User: I have a nanobody designed against a bacterial 4Fe-4S binding protein. How does it sit on the target?

Target: MAAVKATPKAEVTIKKDWCKGCGICVHYCPKGVLAMSENLKAEVKNPEECTGCGNCEIYCPDFAVSLRRIQ

Starting nanobody: QVQLVESGGGSVQAGGSLRLSCAASGNAEGLNMMGWFRQGPGKEREGVASIFLKIGLTYYTDSVKGRFTISQDNAKNTIYLQMNSLKPEDTAMYFCAGKGRNEDPGEYSIKKLYWGRGTQVTVSS

In silico complex, binder last:
């Protein structure tokens, strides 16, 4: 079988208009999926590393982070 | 399923105070966070305040810090927003929001974001 890229277990979406840049989601992501942009908003940087744990969504005080399980 | 019902809205003159309530019913024990959002005339909805229910940690948008206080009564599954020193720009429909994880192991984000119908706050100058 040919090598297959890892498929993330979930997709993370950031609603930038709501995000106030607290960094909580970045702090609680164990896989480095999220980072702070130069505009001080959360952004998805390494989506393929997501395990679907949901910490980012659950702890966002702005309700700006959404997680959708892919599989 | 969780239902959120807001109350306490009304009209007040600038400088006045109002206290909003949001009661959660249904499987409210699964919620980990609740908060208040608002949408003013011609504006997009914005976050106002939120509270982590289990630990009581609070967060506020800058425009309301020092004037608004979010609090909870866990025995009643209710959060409050005490709004002091109200300004005309605080005029908005205020919505209660709640979120928590799905109780099924491994089920994430499938549906644990809830919204109330909103309560109107009008501040006249």

Model: All structures and outcomes here are computed predictions, not measurements. Numbering runs sequentially along each chain, not by an antibody scheme.

The binder's M33, F37, A97, K99 and L113 surround the target's F63, while its F37 and W115 lie against the target's W18. The binder's N32, S50 and K99 hydrogen-bond to the target's backbone between E57 and P61. Each variant is compared with its parent, the best design so far.

User: How does predicted binding shift, if at all, with M33->W and R101->Q?

Model: It shifts sharply downward. In the parent, M33 in CDR1 nestles against the target's Y59, C60, P61 and F63, and R101 in CDR3 rests on target I58. The variant has no reliable placement. A rigid tryptophan may not fit where flexible methionine does, but either change could be responsible.

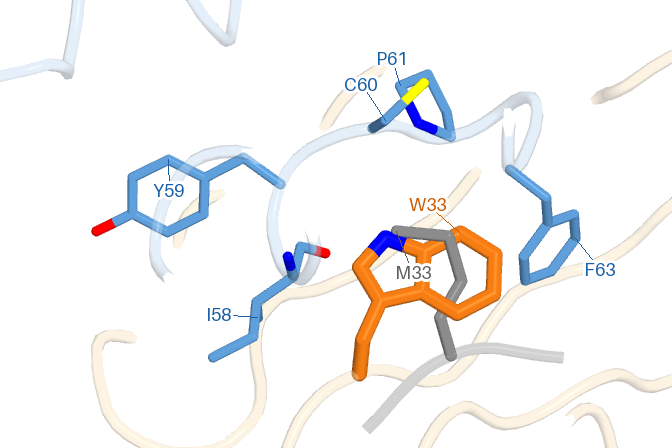
M33->W beside target I58, Y59, C60, P61 and F63, with the old side chain gray, the new one orange and the target blue. Here and below, any dashes link polar atoms that lie close in one sampled model; a bond that most other predictions lack is treated as absent in the text.

User: I need a binder at least as good as the parent. Do N32->G and F52->I together clear that bar?

Model: No, the prediction falls short. N32 in CDR1 hydrogen-bonds to the backbone of target I58, and F52 in CDR2 leans on target Y59. The variant's position is uncertain; losing the amide, the ring or both may be the cost.

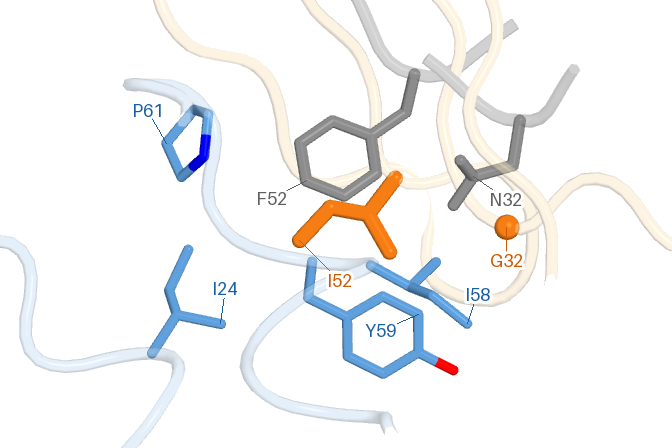
F52->I and N32->G with target I24, I58, Y59 and P61.

User: How do the binder changes Y59->A and A97->T look?

Model: Very poor: predicted binding deteriorates greatly. The binder's own Y59, in CDR2, covers target K20 and P61, while A97 in CDR3 meets target F63. No clear pose emerges. Alanine may leave a gap, or threonine may crowd F63.

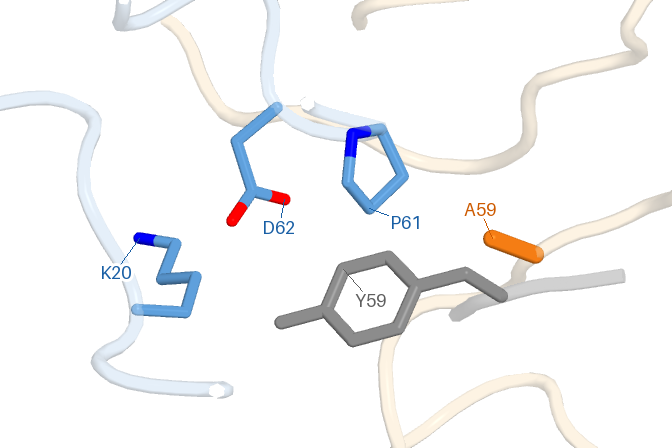
Binder Y59->A near target K20, P61 and D62.

User: If I left S109->K off my panel, would I miss a better binder?

Model: No, predicted binding declines. S109 in CDR3 only grazes target R69. Lysine might bring unwelcome positive charge near that arginine, though the variant docks too uncertainly to tell.

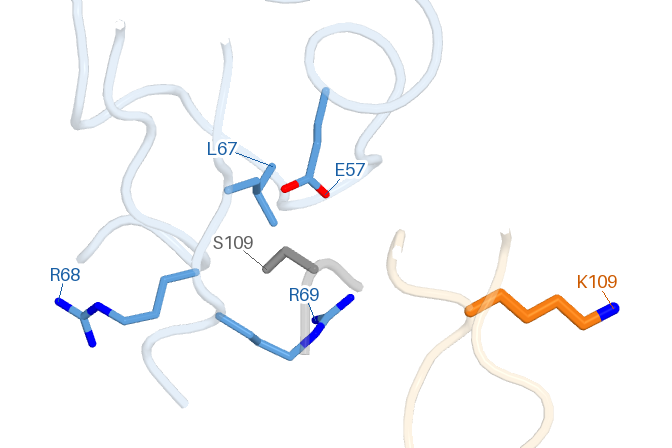
S109->K laid onto the parent's pose, near target E57, L67, R68 and R69.

User: Is the target predicted to be held more or less tightly after S109->N?

Model: Less tightly, again without a dependable pose. Asparagine is neutral, so charge cannot explain both results. Perhaps this spot beside target R69 needs something as small as serine.

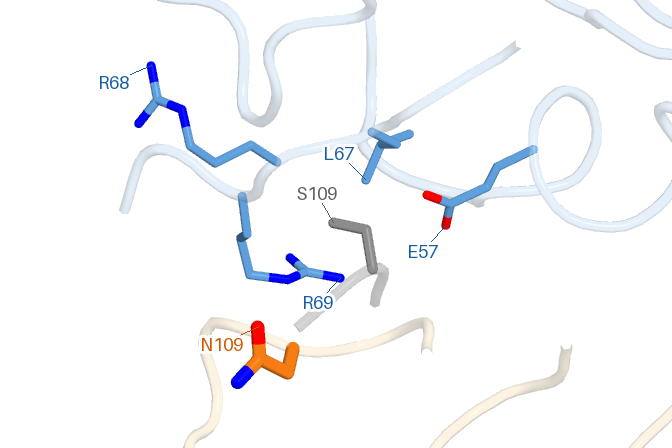
S109->N laid onto the parent's pose, near target E57, L67, R68 and R69.

User: Would G98->E with L113->I strengthen the modelled grip?

Model: No, the modelled grip weakens. Both CDR3 residues border target F63, G98 faintly and L113 more fully. The variant's placement is unresolved. A carboxylate could be awkward beside that ring, or isoleucine's branching could spoil the fit.

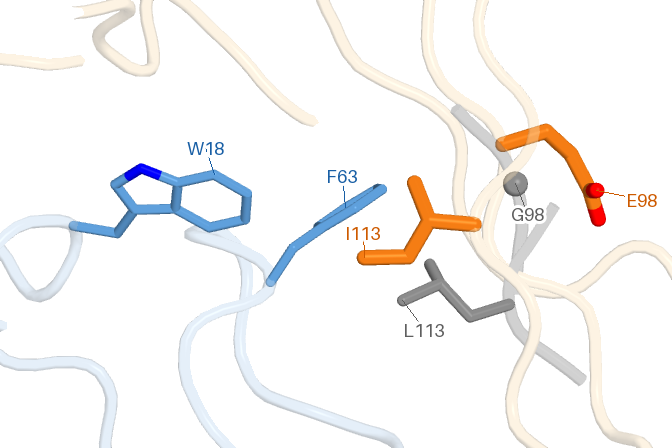
L113->I and G98->E with target W18 and F63.

User: Which way does the prediction move with binder Y59->A and R101->Y?

Model: Downward. These replace the ring on target K20 and P61 and the arginine on target I58, and no trustworthy pose results. Both variants with alanine at 59 fare worse, suggesting the ring matters, but neither isolates it.

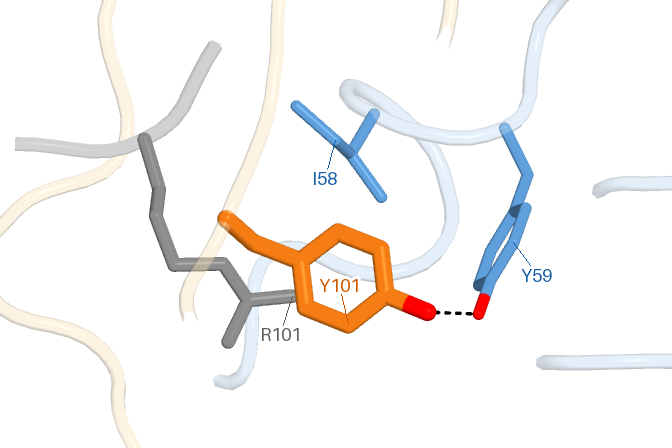
R101->Y beside target I58 and Y59.

User: Does I55->Y with I110->Y at least match the parent?

Model: Yes, it is predicted to surpass it, and becomes the new parent. Neither isoleucine has a lasting target contact, and nor does Y55 in CDR2. Y110 in CDR3, however, settles against target A10, G52, L67 and R69, and the binder's N32 now packs against target I58. The broad ring reaching a new patch is the likelier cause, though the changes are not tested apart.

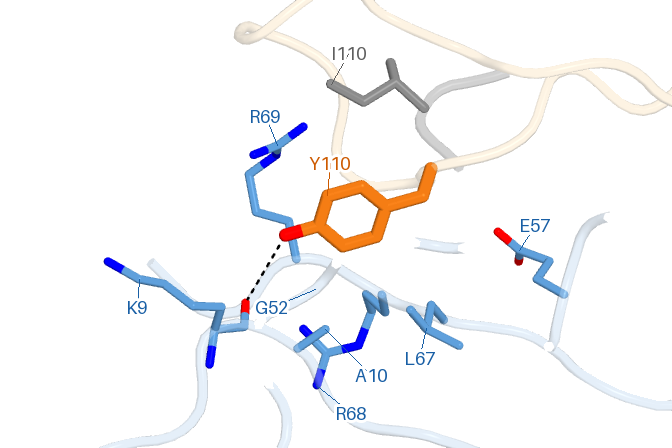
I110->Y, with the old binder laid onto the new pose, among target A10, G52, L67 and R69.

User: What is the outlook for G100->F?

Model: Predicted binding deteriorates badly. G100 in CDR3 just brushes target I58, and the variant finds no convincing pose. There may be no room for a ring, or the loop may need glycine's flexibility.

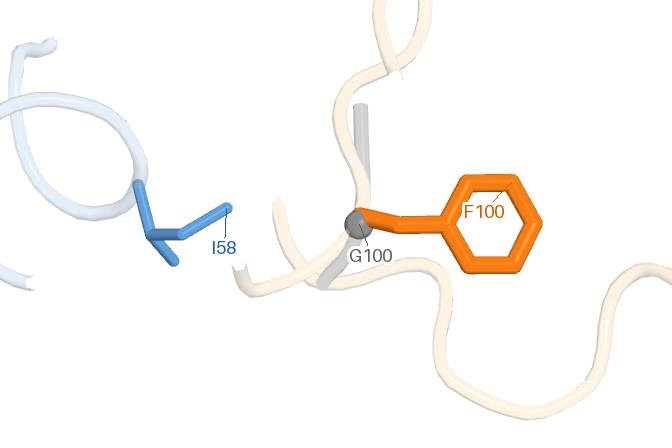
G100->F laid onto the parent's pose, beside target I58.

User: Would skipping G35->R mean missing a better binder?

Model: No, predicted binding falls steeply. G35 in CDR1 lies at the edge of target F63. The variant cannot be placed with confidence, plausibly because a long, charged side chain intrudes on the nonpolar cluster around that ring.

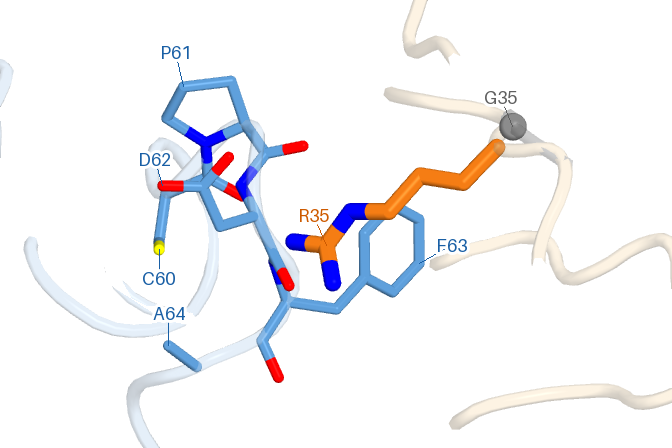
G35->R laid onto the parent's pose, near target C60, P61, D62, F63 and A64.

User: Do R101->H and P105->S tighten or loosen the predicted hold?

Model: They loosen it greatly. In this parent, R101 hydrogen-bonds to target N55 as well as resting on I58, while P105, also in CDR3, makes no consistent contact. The variant's pose is doubtful. Histidine may lack arginine's reach, but losing proline could also reshape the loop.

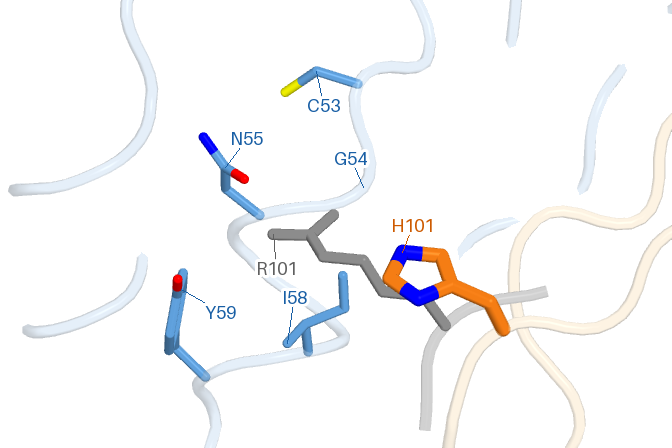
R101->H near target C53, G54, N55, I58 and Y59.

User: Would K111->V strengthen the grip?

Model: Yes, the computed grip strengthens, and V111 is carried forward. K111 in CDR3 lies against target E57, forms a salt bridge with it and hydrogen-bonds to target S66. Valine gives up both polar links and packs against E57 and I58. Compact nonpolar contact seems worth more here than pairing a flexible lysine, which is costly to strip of water.

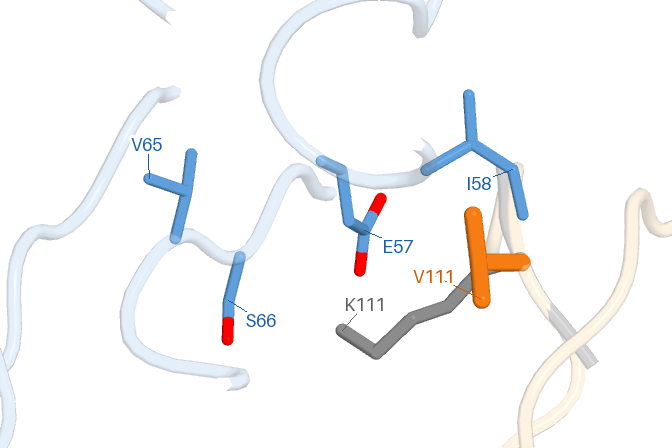
K111->V with target E57, I58, V65 and S66.

User: Does predicted binding shift with K99->V?

Model: It shifts far downward. K99 in CDR3 hydrogen-bonds to the backbone of target E57 and C60, and its chain runs along I58 and F63. The variant has no settled pose. Valine lacks both the length and the amino group that probably anchor this spot.

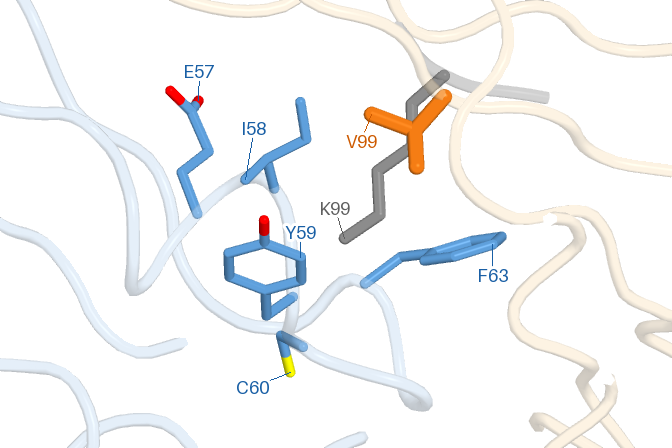
K99->V with target E57, I58, Y59, C60 and F63.

User: Is L113->Y at least as good as the parent?

Model: Yes, it is predicted to bind better, and it joins the parent. Leucine touches only target F63. Tyrosine keeps that contact, lies against target E57, and hydrogen-bonds to E57 and the backbone of V65. A ring tipped with a hydroxyl appears to suit this border between nonpolar and polar surface.

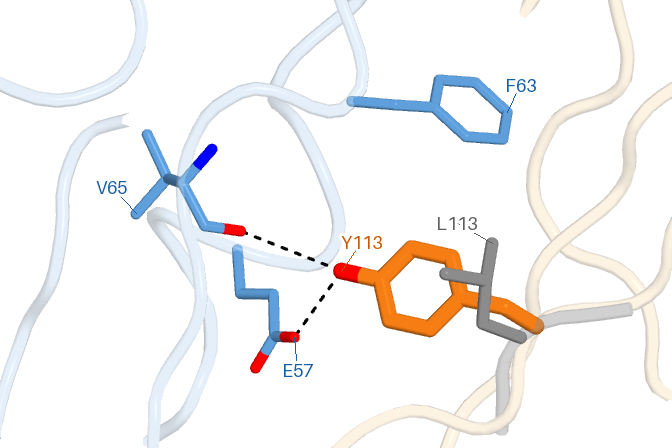
L113->Y with target E57, F63 and V65.

User: How do N32->V and M33->I look?

Model: Promising: predicted binding improves, and both are kept. N32 touches target I58, whereas V32 reaches both I58 and Y59. I33 retains methionine's contacts with target Y59 and F63 but not C60 and P61. The binder's F52 picks up target I24 and P61, while its Y113 loses the bond to target V65. The branched pair may fit this nonpolar stretch more snugly, but the credit cannot be divided.

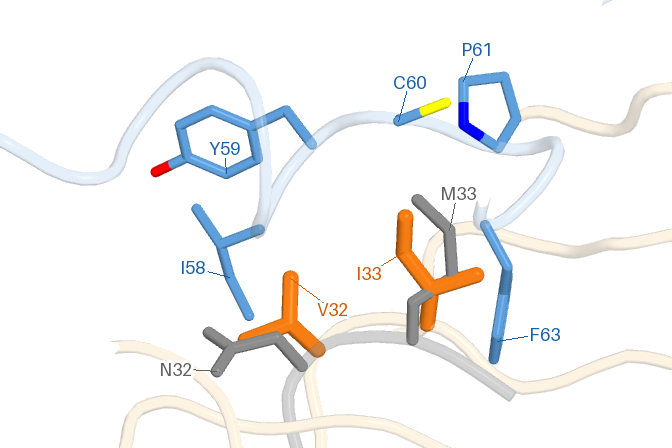
M33->I and N32->V with target I58, Y59, C60, P61 and F63.

User: If I pass over K99->F with Y108->W, do I miss an improvement?

Model: No, predicted binding drops heavily, with no credible pose. Phenylalanine cannot make lysine's hydrogen bonds to the backbone of target E57 and C60, which fits the valine result. Tryptophan could also contribute, since Y108 in CDR3 lies along target R68 and R69 and pairs with R69 backbone to backbone.

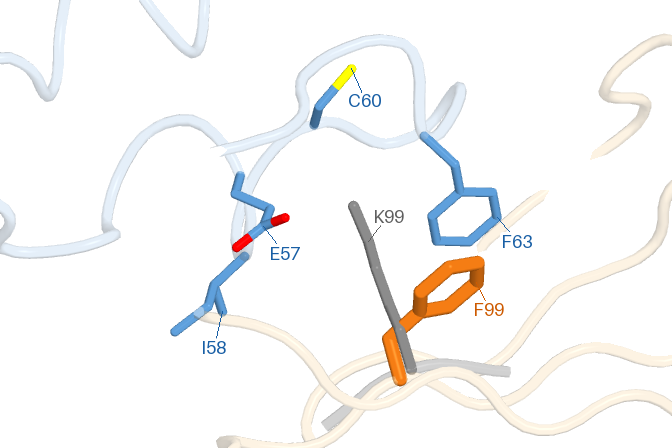
K99->F with target E57, I58, C60 and F63.

User: Is the modelled hold tighter or looser after V32->P?

Model: Looser, in the model. Proline keeps valine's contact with target I58 but loses Y59. That loss, or proline's constraint on the CDR1 backbone, may explain it.

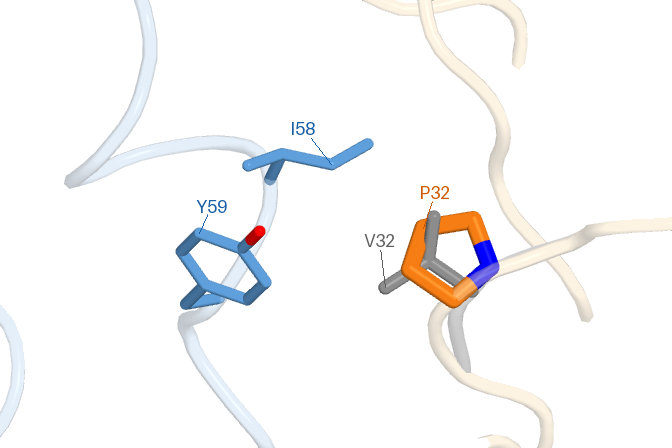
V32->P beside target I58 and Y59.

User: Would E107->W improve the grip?

Model: No, predicted binding stays roughly where it is, so the parent stands. This CDR3 position hydrogen-bonds to target R69 through its own backbone with either residue, which is probably why the side chain matters little.

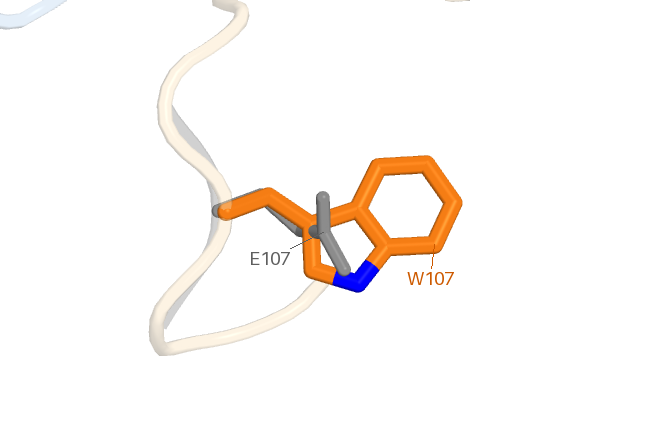
E107->W, with no target residue close enough to be drawn.

User: How does the prediction shift with V32->W?

Model: Downward. Tryptophan touches target I58 and hydrogen-bonds to its backbone but, like proline, misses Y59. The binder's Y110 gains target C53, yet its K99 and R101 lose their packing on target I58, and R101 its bond to target N55. The bulky ring seems to disturb its neighbors.

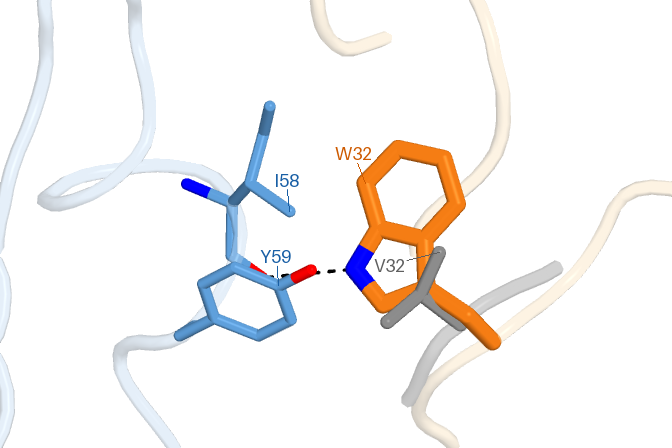
V32->W beside target I58 and Y59.

User: Which design is best overall, and what does this target want?

Model: The best carries N32->V, M33->I, I55->Y, I110->Y, K111->V and L113->Y. It is predicted to bind far better than the start, with a confidently modelled interface.

Final nanobody: QVQLVESGGGSVQAGGSLRLSCAASGNAEGLVIMGWFRQGPGKEREGVASIFLKYGLTYYTDSVKGRFTISQDNAKNTIYLQMNSLKPEDTAMYFCAGKGRNEDPGEYSYVKYYWGRGTQVTVSS

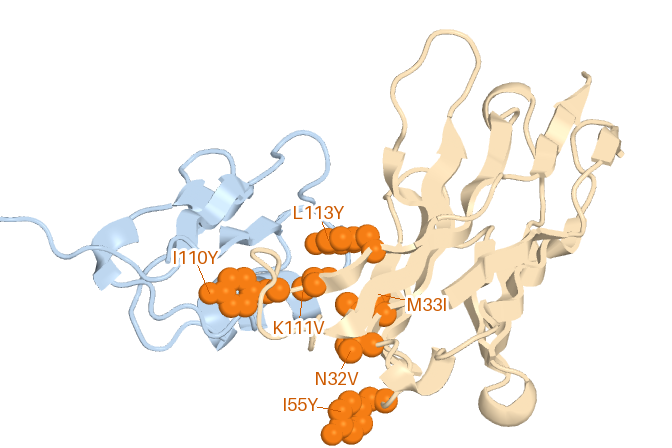
The final complex, with the target pale blue, the binder pale orange and side chains that differ from the start as orange spheres.

The predictions favor compact, branched nonpolar residues at binder positions 32, 33 and 111, against the target's E57 to F63 stretch. They favor tyrosine at 113, spanning target E57 and F63, and probably at 110, reaching the patch around target A10, G52 and L67.

They also favor keeping K99, whose amino group can bond to the target's backbone. R101 and the binder's rings at 52 and 59 look worth preserving, though they are only changed in pairs. The binder's F37 and W115 cover target W18, and its positions 107 and 108 hold target R69 through backbone bonds, with 107 tolerating either glutamate or tryptophan.

The changes to avoid, on these predictions, are bulk at the binder's G35 and G100, lysine or asparagine at 109, proline or tryptophan at 32, and nonpolar replacements for K99.